Side-chain changes in a minibinder against a PepSY domain-containing protein

The target was a PepSY domain-containing protein from Rhodobacterales.

Target sequence: MPLPLAPIAGIALRYGAVALATYTVARRTARKVEPGRRDQRAEDSHDDLPEGMTLRREADQANATGRFKRKITLGNSGSSYEIDASALTRIRVRKL

Starting minibinder sequence: GLEMFVEEFGKLFGASKKKVEKAKKKIKGKSIKEQYDLVLEFMLDQLMDVDEKLEEEPDSDELRALSFGIYFTIMTFKDLFEKAYPEEFQ

Predicted complex (target, then binder):
Amino acid sequence: MPLPLAPIAGIALRYGAVALATYTVARRTARKVEPGRRDQRAEDSHDDLPEGMTLRREADQANATGRFKRKITLGNSGSSYEIDASALTRIRVRKL
Amino acid sequence: GLEMFVEEFGKLFGASKKKVEKAKKKIKGKSIKEQYDLVLEFMLDQLMDVDEKLEEEPDSDELRALSFGIYFTIMTFKDLFEKAYPEEFQ
Repeated sequence: MPLPLAPIAGIALRYGAVALATYTVARRTARKVEPGRRDQRAEDSHDDLPEGMTLRREADQANATGRFKRKITLGNSGSSYEIDASALTRIRVRKL
Repeated sequence: GLEMFVEEFGKLFGASKKKVEKAKKKIKGKSIKEQYDLVLEFMLDQLMDVDEKLEEEPDSDELRALSFGIYFTIMTFKDLFEKAYPEEFQ
């Protein structure tokens, strides 16, 4: 039975490289389109919608945002890392 | 082993040559599971370095892109390894 460790690593690196390139292109495209005026607070604070609309928006956001935390524990040391991932802000990581 | 992966990851995601060589030395001669754990640690440490740099440059699109790339590499590597070597996670 072959041990496919090197091919596994290669696939993972390819996915990471694609993610890097895709994000870079998206940001360059956004920068070239003159921002004119920064969207100054549309996303920061104004979710004072009625309860029914808030619930519907939350369901849509669950499909679009992917906000979640992941914990990775290393078997060799017992060390743990917490990754807080959000498509809208940034990925945060801390060692526990 | 995973020495070539560590080197290529470092080139792509900006790990220092010192960190890359240290990680390559650590994994040499180790079991498959030990190499997996050490490489995961290496990638997680690099993600933390990028996150620290983002504290200094919060608006850097390049650092955010590095963070996304490292994250996807980590998660894909972890998922594929767990599927390929389920016995290591009993």

All structures and outcomes described here were computed, and none was measured by experiment.

The first mutant, Glu62Ile, was predicted to be damaging relative to the starting design. Glu62, in the binder's fourth helix, had no stable contact with the target, yet with isoleucine there the binder could not be placed reliably. The contacts did not explain the loss.

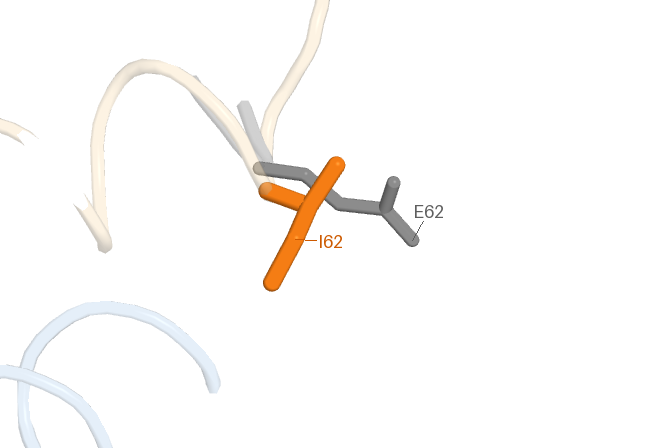
Glu62Ile, with no target residue near enough to draw; close-ups show the old side chain in gray, the new in orange and target residues in blue. The close-ups each come from a single predicted structure, whose polar contacts are dashed; some don't hold up in repeat predictions, and the text doesn't count them.

Thr73Gly, in the same helix, was also predicted to be damaging. The threonine had rested against target Ala12 and Leu13, and without it no dependable binding arrangement emerged. Glycine offers no side chain for packing and loosens helices, and either effect may have mattered.

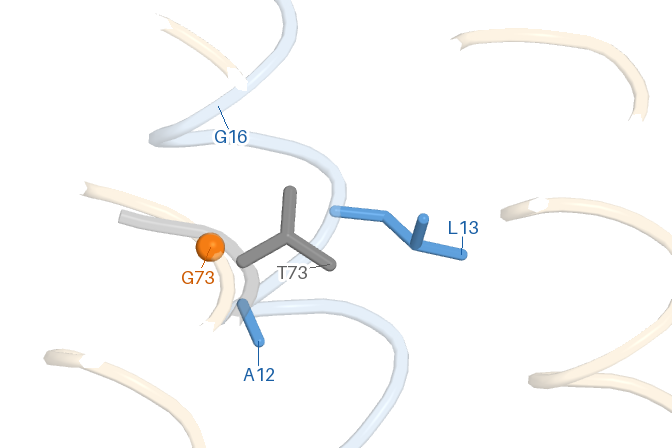
Thr73Gly beside target Ala12, Leu13 and Gly16.

In the third helix, Glu55Asp was predicted to be tolerated. The shorter acid kept both salt bridges, to target Arg90 and Arg92, suggesting that its exact reach was not critical. The starting design remained the running best.

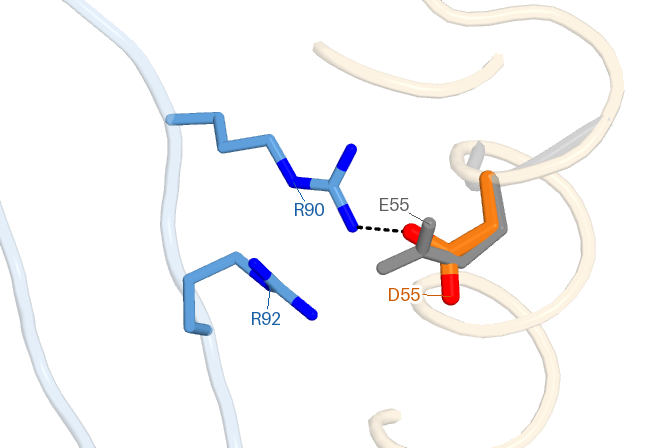
Glu55Asp with target Arg90 and Arg92.

For Ala65Gly/Thr73Gly, the predicted effect was damaging. Binder Ala65 had lain against target Tyr23, so this mutant removed side chains from two points along the target's helix. Its placement was uncertain, as with Thr73Gly alone, and the part played by Ala65Gly could not be judged.

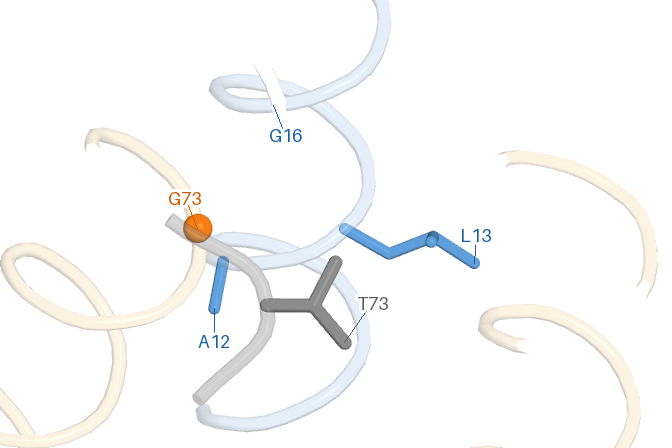
Thr73Gly in the double mutant, with target Ala12, Leu13 and Gly16.

Arg64His/Ala65Gly/Tyr71Met/Ala84Tyr, all in the fourth helix, was predicted to be advantageous and became the running best. Binder Arg64 had touched target Tyr23 and hydrogen-bonded to the backbone of Thr89; histidine lay instead against target Arg27 and Arg90, where less positive charge may have been welcome. Binder Gly65 only grazed the target. Methionine at 71 kept the tyrosine's contact with target Ile91 and exchanged Ile83 and Ala85 for Phe68. At 84, where alanine had scarcely reached target Ile8, the larger tyrosine covered both Leu3 and Ile8. No single change could be given the credit.

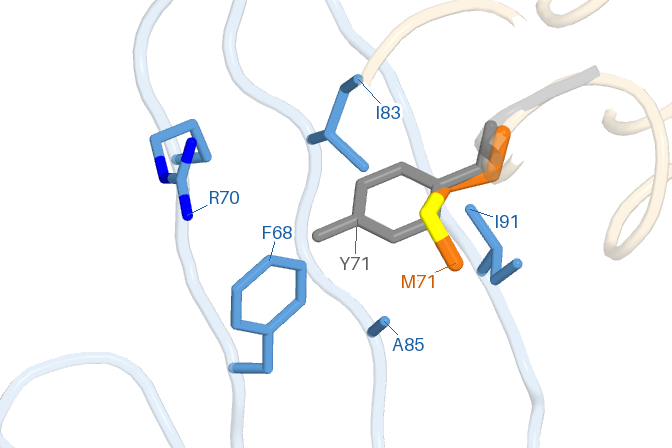
Tyr71Met among target Phe68, Arg70, Ile83, Ala85 and Ile91.

Leu47Gln/Leu54Ile/Asp59Glu/Phe81Tyr was predicted to be neutral and was not kept. In the third helix, glutamine at 47 held target Val93 but lost Ile83, while isoleucine at 54 sat more firmly on target Arg90. In the following loop, glutamate at 59 retained a backbone hydrogen bond to target Arg31 but lost the salt bridge. Either ring at 81 met target Leu5. Gains elsewhere, including a salt bridge from binder Glu62 to target Arg28, may have offset the losses.

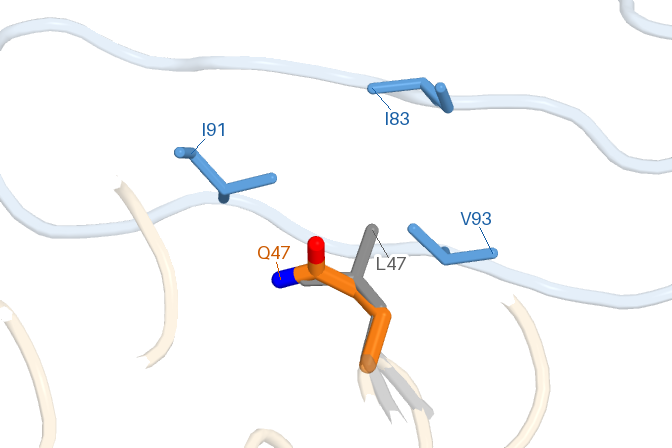
Leu47Gln near target Ile83, Ile91 and Val93.

Phe5Leu/Ile32Met, in the first and third helices, was predicted to be tolerated, leaving the running best unchanged. Leucine touched target Ala9 and Leu13 as phenylalanine had, and methionine took over the contact with target Leu5. These nonpolar patches seemed to accept more than one hydrophobic shape.

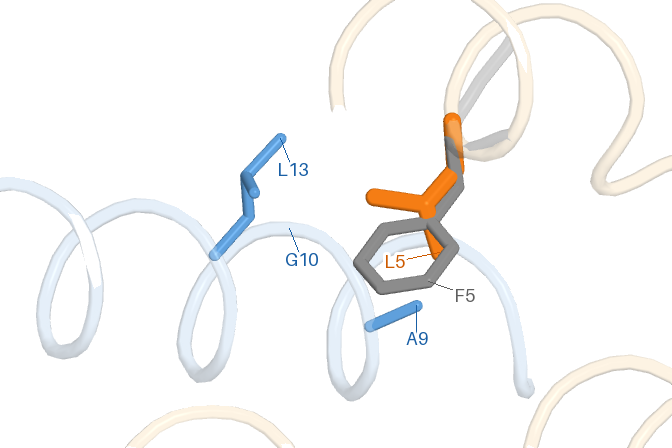
Phe5Leu with target Ala9, Gly10 and Leu13.

The pair Phe81Tyr/Tyr85Arg was predicted to be advantageous, and both changes were carried forward. The ring at 81 stayed on target Leu5. In the loop beyond the fourth helix, Tyr85 had contacted target Leu5 and Ile8 and hydrogen-bonded to the backbone of Leu3, whereas arginine merely brushed target Pro2. These local contacts did not explain the gain. It may have come from adjustments elsewhere, as binder Leu2 reached target Ala6 and binder Met71 reached target Ile83.

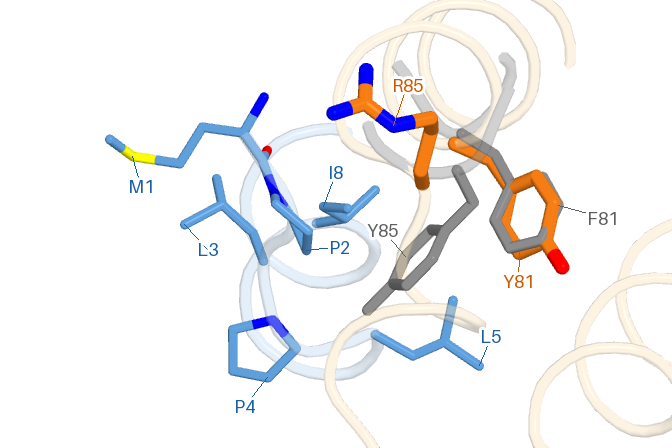
Phe81Tyr/Tyr85Arg beside target Met1 through Leu5 and Ile8.

Leu2Phe, in the binder's N-terminal loop, was predicted to be damaging. Leucine had fitted against target Leu5 and Ala6, but the bulkier ring met only Leu5. Binder Leu12 also parted from target Leu20, and binder Pro86 from target Ile8, so the ring may have disturbed the seating of the target's helix.

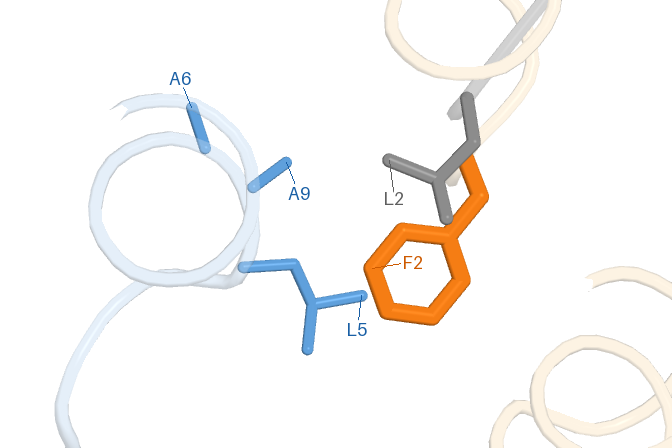
Leu2Phe with target Leu5, Ala6 and Ala9.

Asp37Asn/Asp51Asn/Asp61Phe/Leu66Ile was predicted to make little difference and was set aside. In the third helix, asparagine at 37 kept a hydrogen bond to the target backbone at Gly75 but not Asn76. Asparagine at 51 gave up salt bridges to target Arg90 and Arg92 and bonded to the backbone of Ile91. In the fourth helix, phenylalanine at 61 lost salt bridges to target Arg27 and Arg31 but spread across Thr24, Arg27, Arg28 and Arg31, while position 66 stayed on target Leu20. An aromatic ring can lie along arginine side chains, which perhaps compensated for the lost charge pairs.

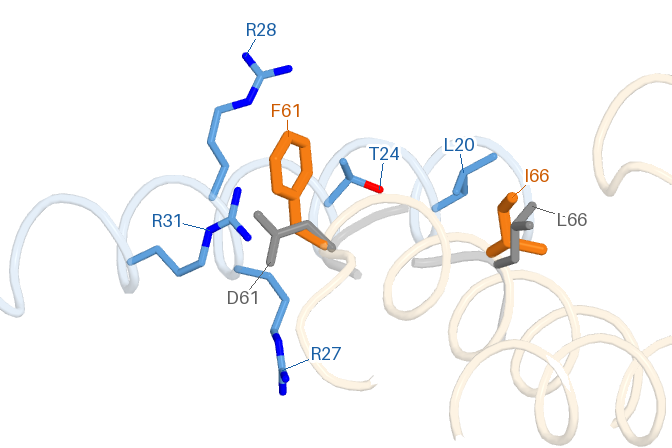
Asp61Phe/Leu66Ile with target Leu20, Thr24, Arg27, Arg28 and Arg31.

Two loop changes, Ser60Glu/Arg85Tyr, were together predicted to be damaging. Neither residue at 60 made a lasting contact, and the restored tyrosine only skimmed target Leu3, Pro4 and Leu5. Binder Pro86 lost target Leu5 and Ile8, and binder Phe77 lost target Ala12. The tyrosine may have displaced its neighbor, although an effect of Ser60Glu could not be excluded.

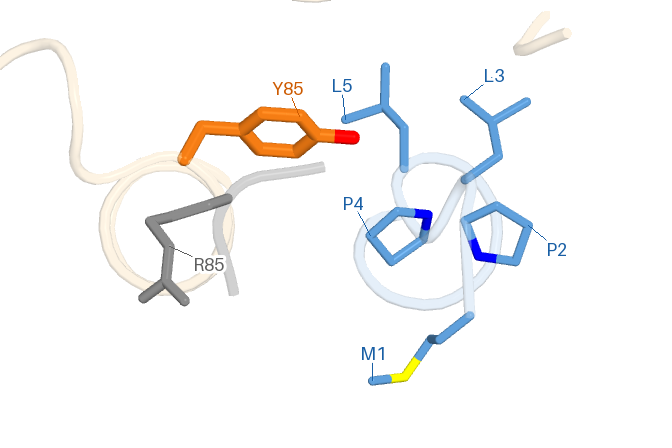
Arg85Tyr beside target Met1 through Leu5.

Arg85Glu alone was likewise predicted to be damaging. A faint contact with target Pro2 gave way to an equally faint one with Leu3, and binder Pro86 and Phe77 lost the same partners as in the preceding mutant. Arginine therefore seemed useful less for its own contacts than for the packing it allowed nearby.

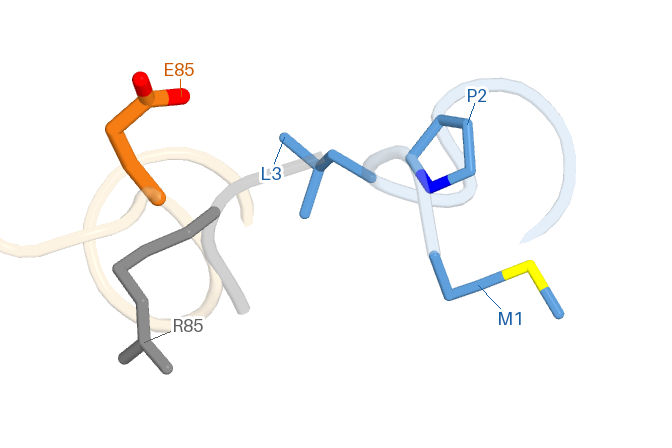
Arg85Glu with target Met1, Pro2 and Leu3.

Glu8Gln/Lys78Arg was predicted to be tolerated but was not adopted. Position 8, in the first helix, remained at the fringe of target Leu13. In the fourth helix, arginine kept the lysine's contact with target Ile72 and added a hydrogen bond to the backbone of Lys71. It also came close to target Arg70, and repulsion may have cancelled the benefit.

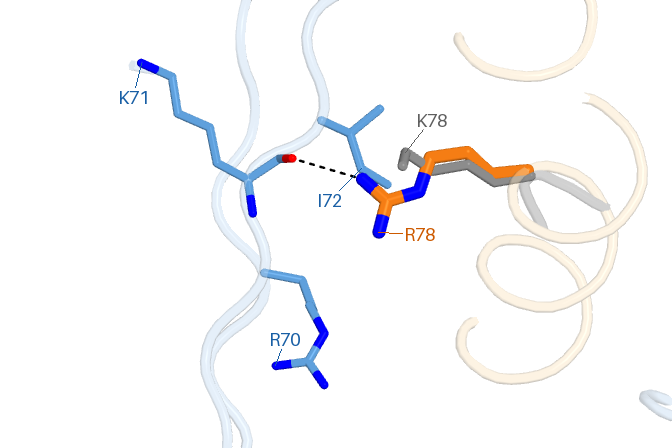
Lys78Arg near target Arg70, Lys71 and Ile72.

A neutral effect was predicted for Phe5Ile, and the running best stood. Isoleucine stayed on target Ala9 and exchanged Leu13 for Gly10, while binder Phe13 picked up target Leu13. As with leucine earlier, a nonpolar side chain seemed sufficient here without an aromatic ring.

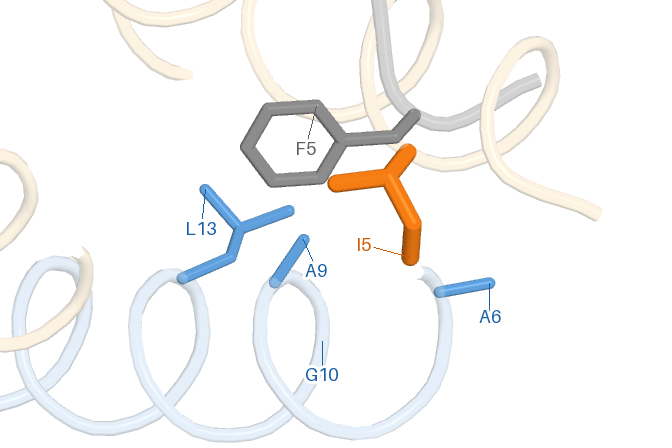
Phe5Ile with target Ala6, Ala9, Gly10 and Leu13.

Leu2His/Thr76Asn was predicted to be severely damaging. Histidine retained target Leu5 but lost Ala6, and asparagine, in the fourth helix, still lay against target Ala12 and Tyr15. Further along, binder Phe77 lost target Leu5 and Ile8, and binder Tyr84 lost target Leu3. Both changes brought more polar groups to a largely hydrophobic surface, a plausible cause, though their shares could not be separated.

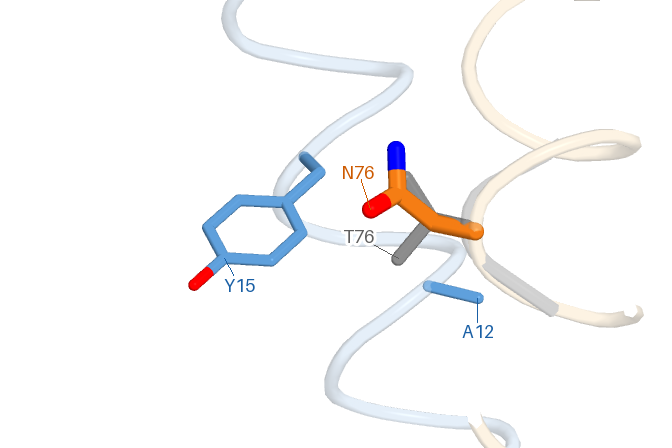
Thr76Asn beside target Ala12 and Tyr15.

Met71Phe/Thr73Ser was predicted to be tolerated, without replacing the running best. Phenylalanine kept target Ile83 and Ile91 and added Phe68. Serine traded the threonine's packing on target Ala12 for a hydrogen bond to its backbone. Set against the glycine mutants, this suggested that a small hydroxyl-bearing side chain sufficed at 73, whereas having none did not.

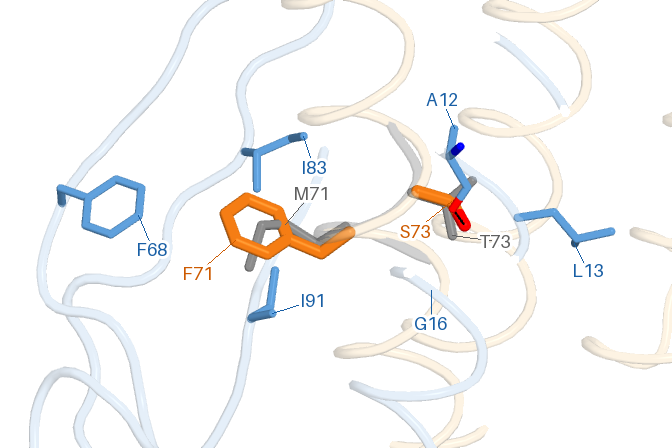
Met71Phe/Thr73Ser with target Ala12, Leu13, Gly16, Phe68, Ile83 and Ile91.

For Leu2Phe/Met48Ala, the predicted effect was strongly damaging. Phenylalanine touched target Leu5 and Ala9 but again missed Ala6. In the third helix, Met48 had reached target Tyr81 and Val93, and alanine reached neither; binder Leu44 and Leu47 also lost target Ile72 and Ile83, respectively. Because Leu2Phe alone had cost less, removing the long nonpolar side chain probably added to the harm.

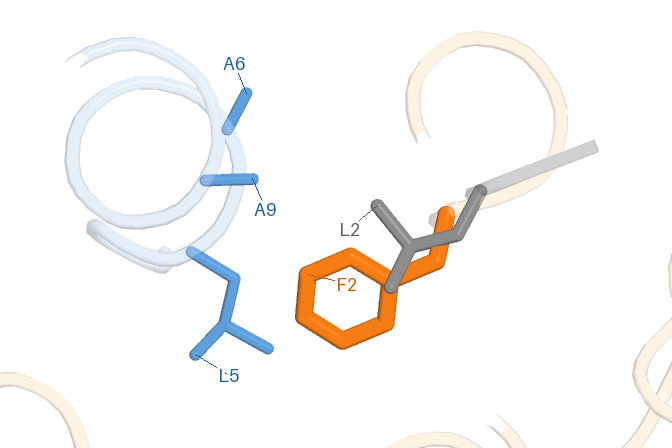
Leu2Phe in the double mutant, with target Leu5, Ala6 and Ala9.

Pro86Glu, in the binder's C-terminal loop, was predicted to be damaging. Proline had nestled against target Leu5 and Ile8, while glutamate found no steady partner. A flexible, charged residue was presumably a poor substitute for a rigid, nonpolar ring on this patch.

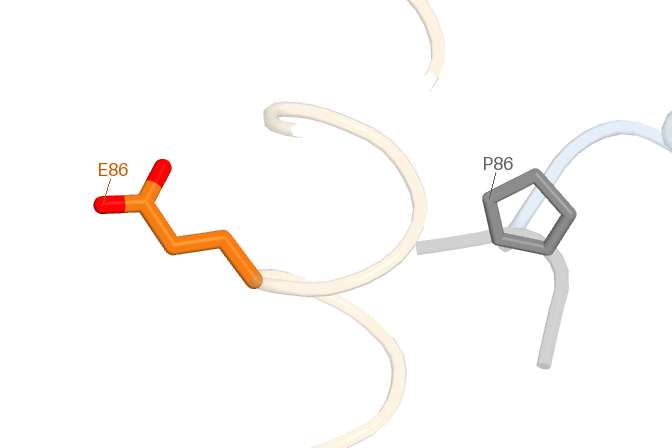
Pro86Glu, with the old binder laid onto the new pose and no target residue near enough to draw.

Leu44Glu, in the third helix, was predicted to be advantageous and became the running best. Leucine had packed against target Ile72 and Tyr81. Glutamate lay against target Leu74 and Asn76 and hydrogen-bonded to the backbone of Gly75 and Asn76, a role that binder Asp37 relinquished. Exposed backbone amides in a loop are good partners for a carboxylate, which may have favored the shifted arrangement. In it, binder Leu47 met target Leu74 and Tyr81, and binder Asp51 hydrogen-bonded to that same tyrosine.

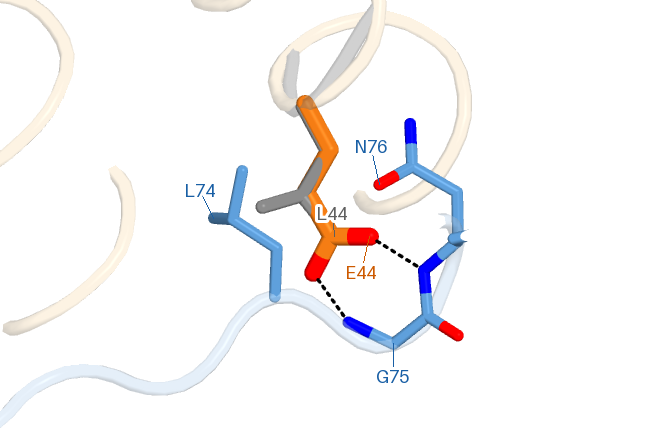
Leu44Glu with target Leu74, Gly75 and Asn76, the old binder laid onto the new pose.

The best design overall thus carried Leu44Glu/Arg64His/Ala65Gly/Tyr71Met/Phe81Tyr/Ala84Tyr/Tyr85Arg. Together these changes were predicted to be highly advantageous relative to the start, and the interface was modelled with confidence.

Final sequence: GLEMFVEEFGKLFGASKKKVEKAKKKIKGKSIKEQYDLVLEFMEDQLMDVDEKLEEEPDSDELHGLSFGIMFTIMTFKDLYEKYRPEEFQ

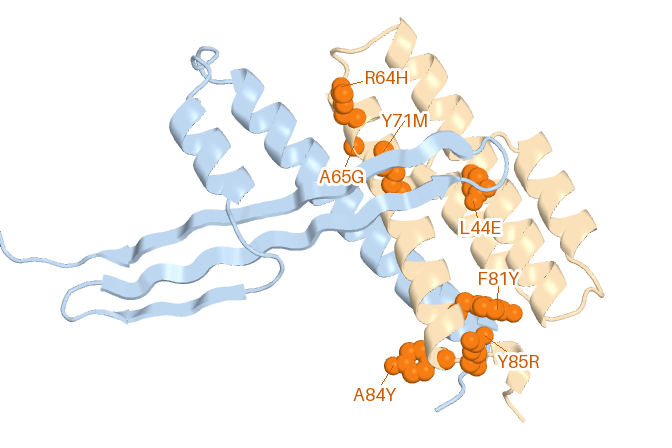
The whole final complex, with the target in pale blue, the binder in pale orange and side chains that differ from the start as orange spheres.

The predictions favored a continuous nonpolar surface around the target's N-terminal helix, from Leu5 to Tyr23. The binder supplied it through Leu2, Phe5, Phe9, Leu12, Phe13 and Ile32, together with Leu66, Phe68, Phe72, Thr73, Thr76, Phe77, Leu80 and Tyr81 of the fourth helix. Position 5 accepted several hydrophobic shapes, whereas 2 did best with leucine and 73 with threonine or serine. Binder Tyr84 and Pro86 extended the cover toward the target's N-terminus, with arginine preferred between them.

Acids were favored where the target offered basic side chains or exposed backbone. In the final model, binder Asp59 paired with target Arg31, Asp61 with target Arg27 and Arg31, Asp79 with target Arg70, and Glu44 with the target loop at Gly75 and Asn76. Of these, only Glu44 was shown to help as a single change, and a mutant with phenylalanine at 61 was tolerated. Nonpolar binder Leu47, Met71 and Met75 covered the target's strands.

The predictions argued against glycine at binder position 73, isoleucine at 62, phenylalanine at 2 and glutamate at 85 or 86. The largest predicted losses came when replacing Leu2 was combined with asparagine at 76 or alanine at 48, the latter tested while Met48 still reached the target's strands.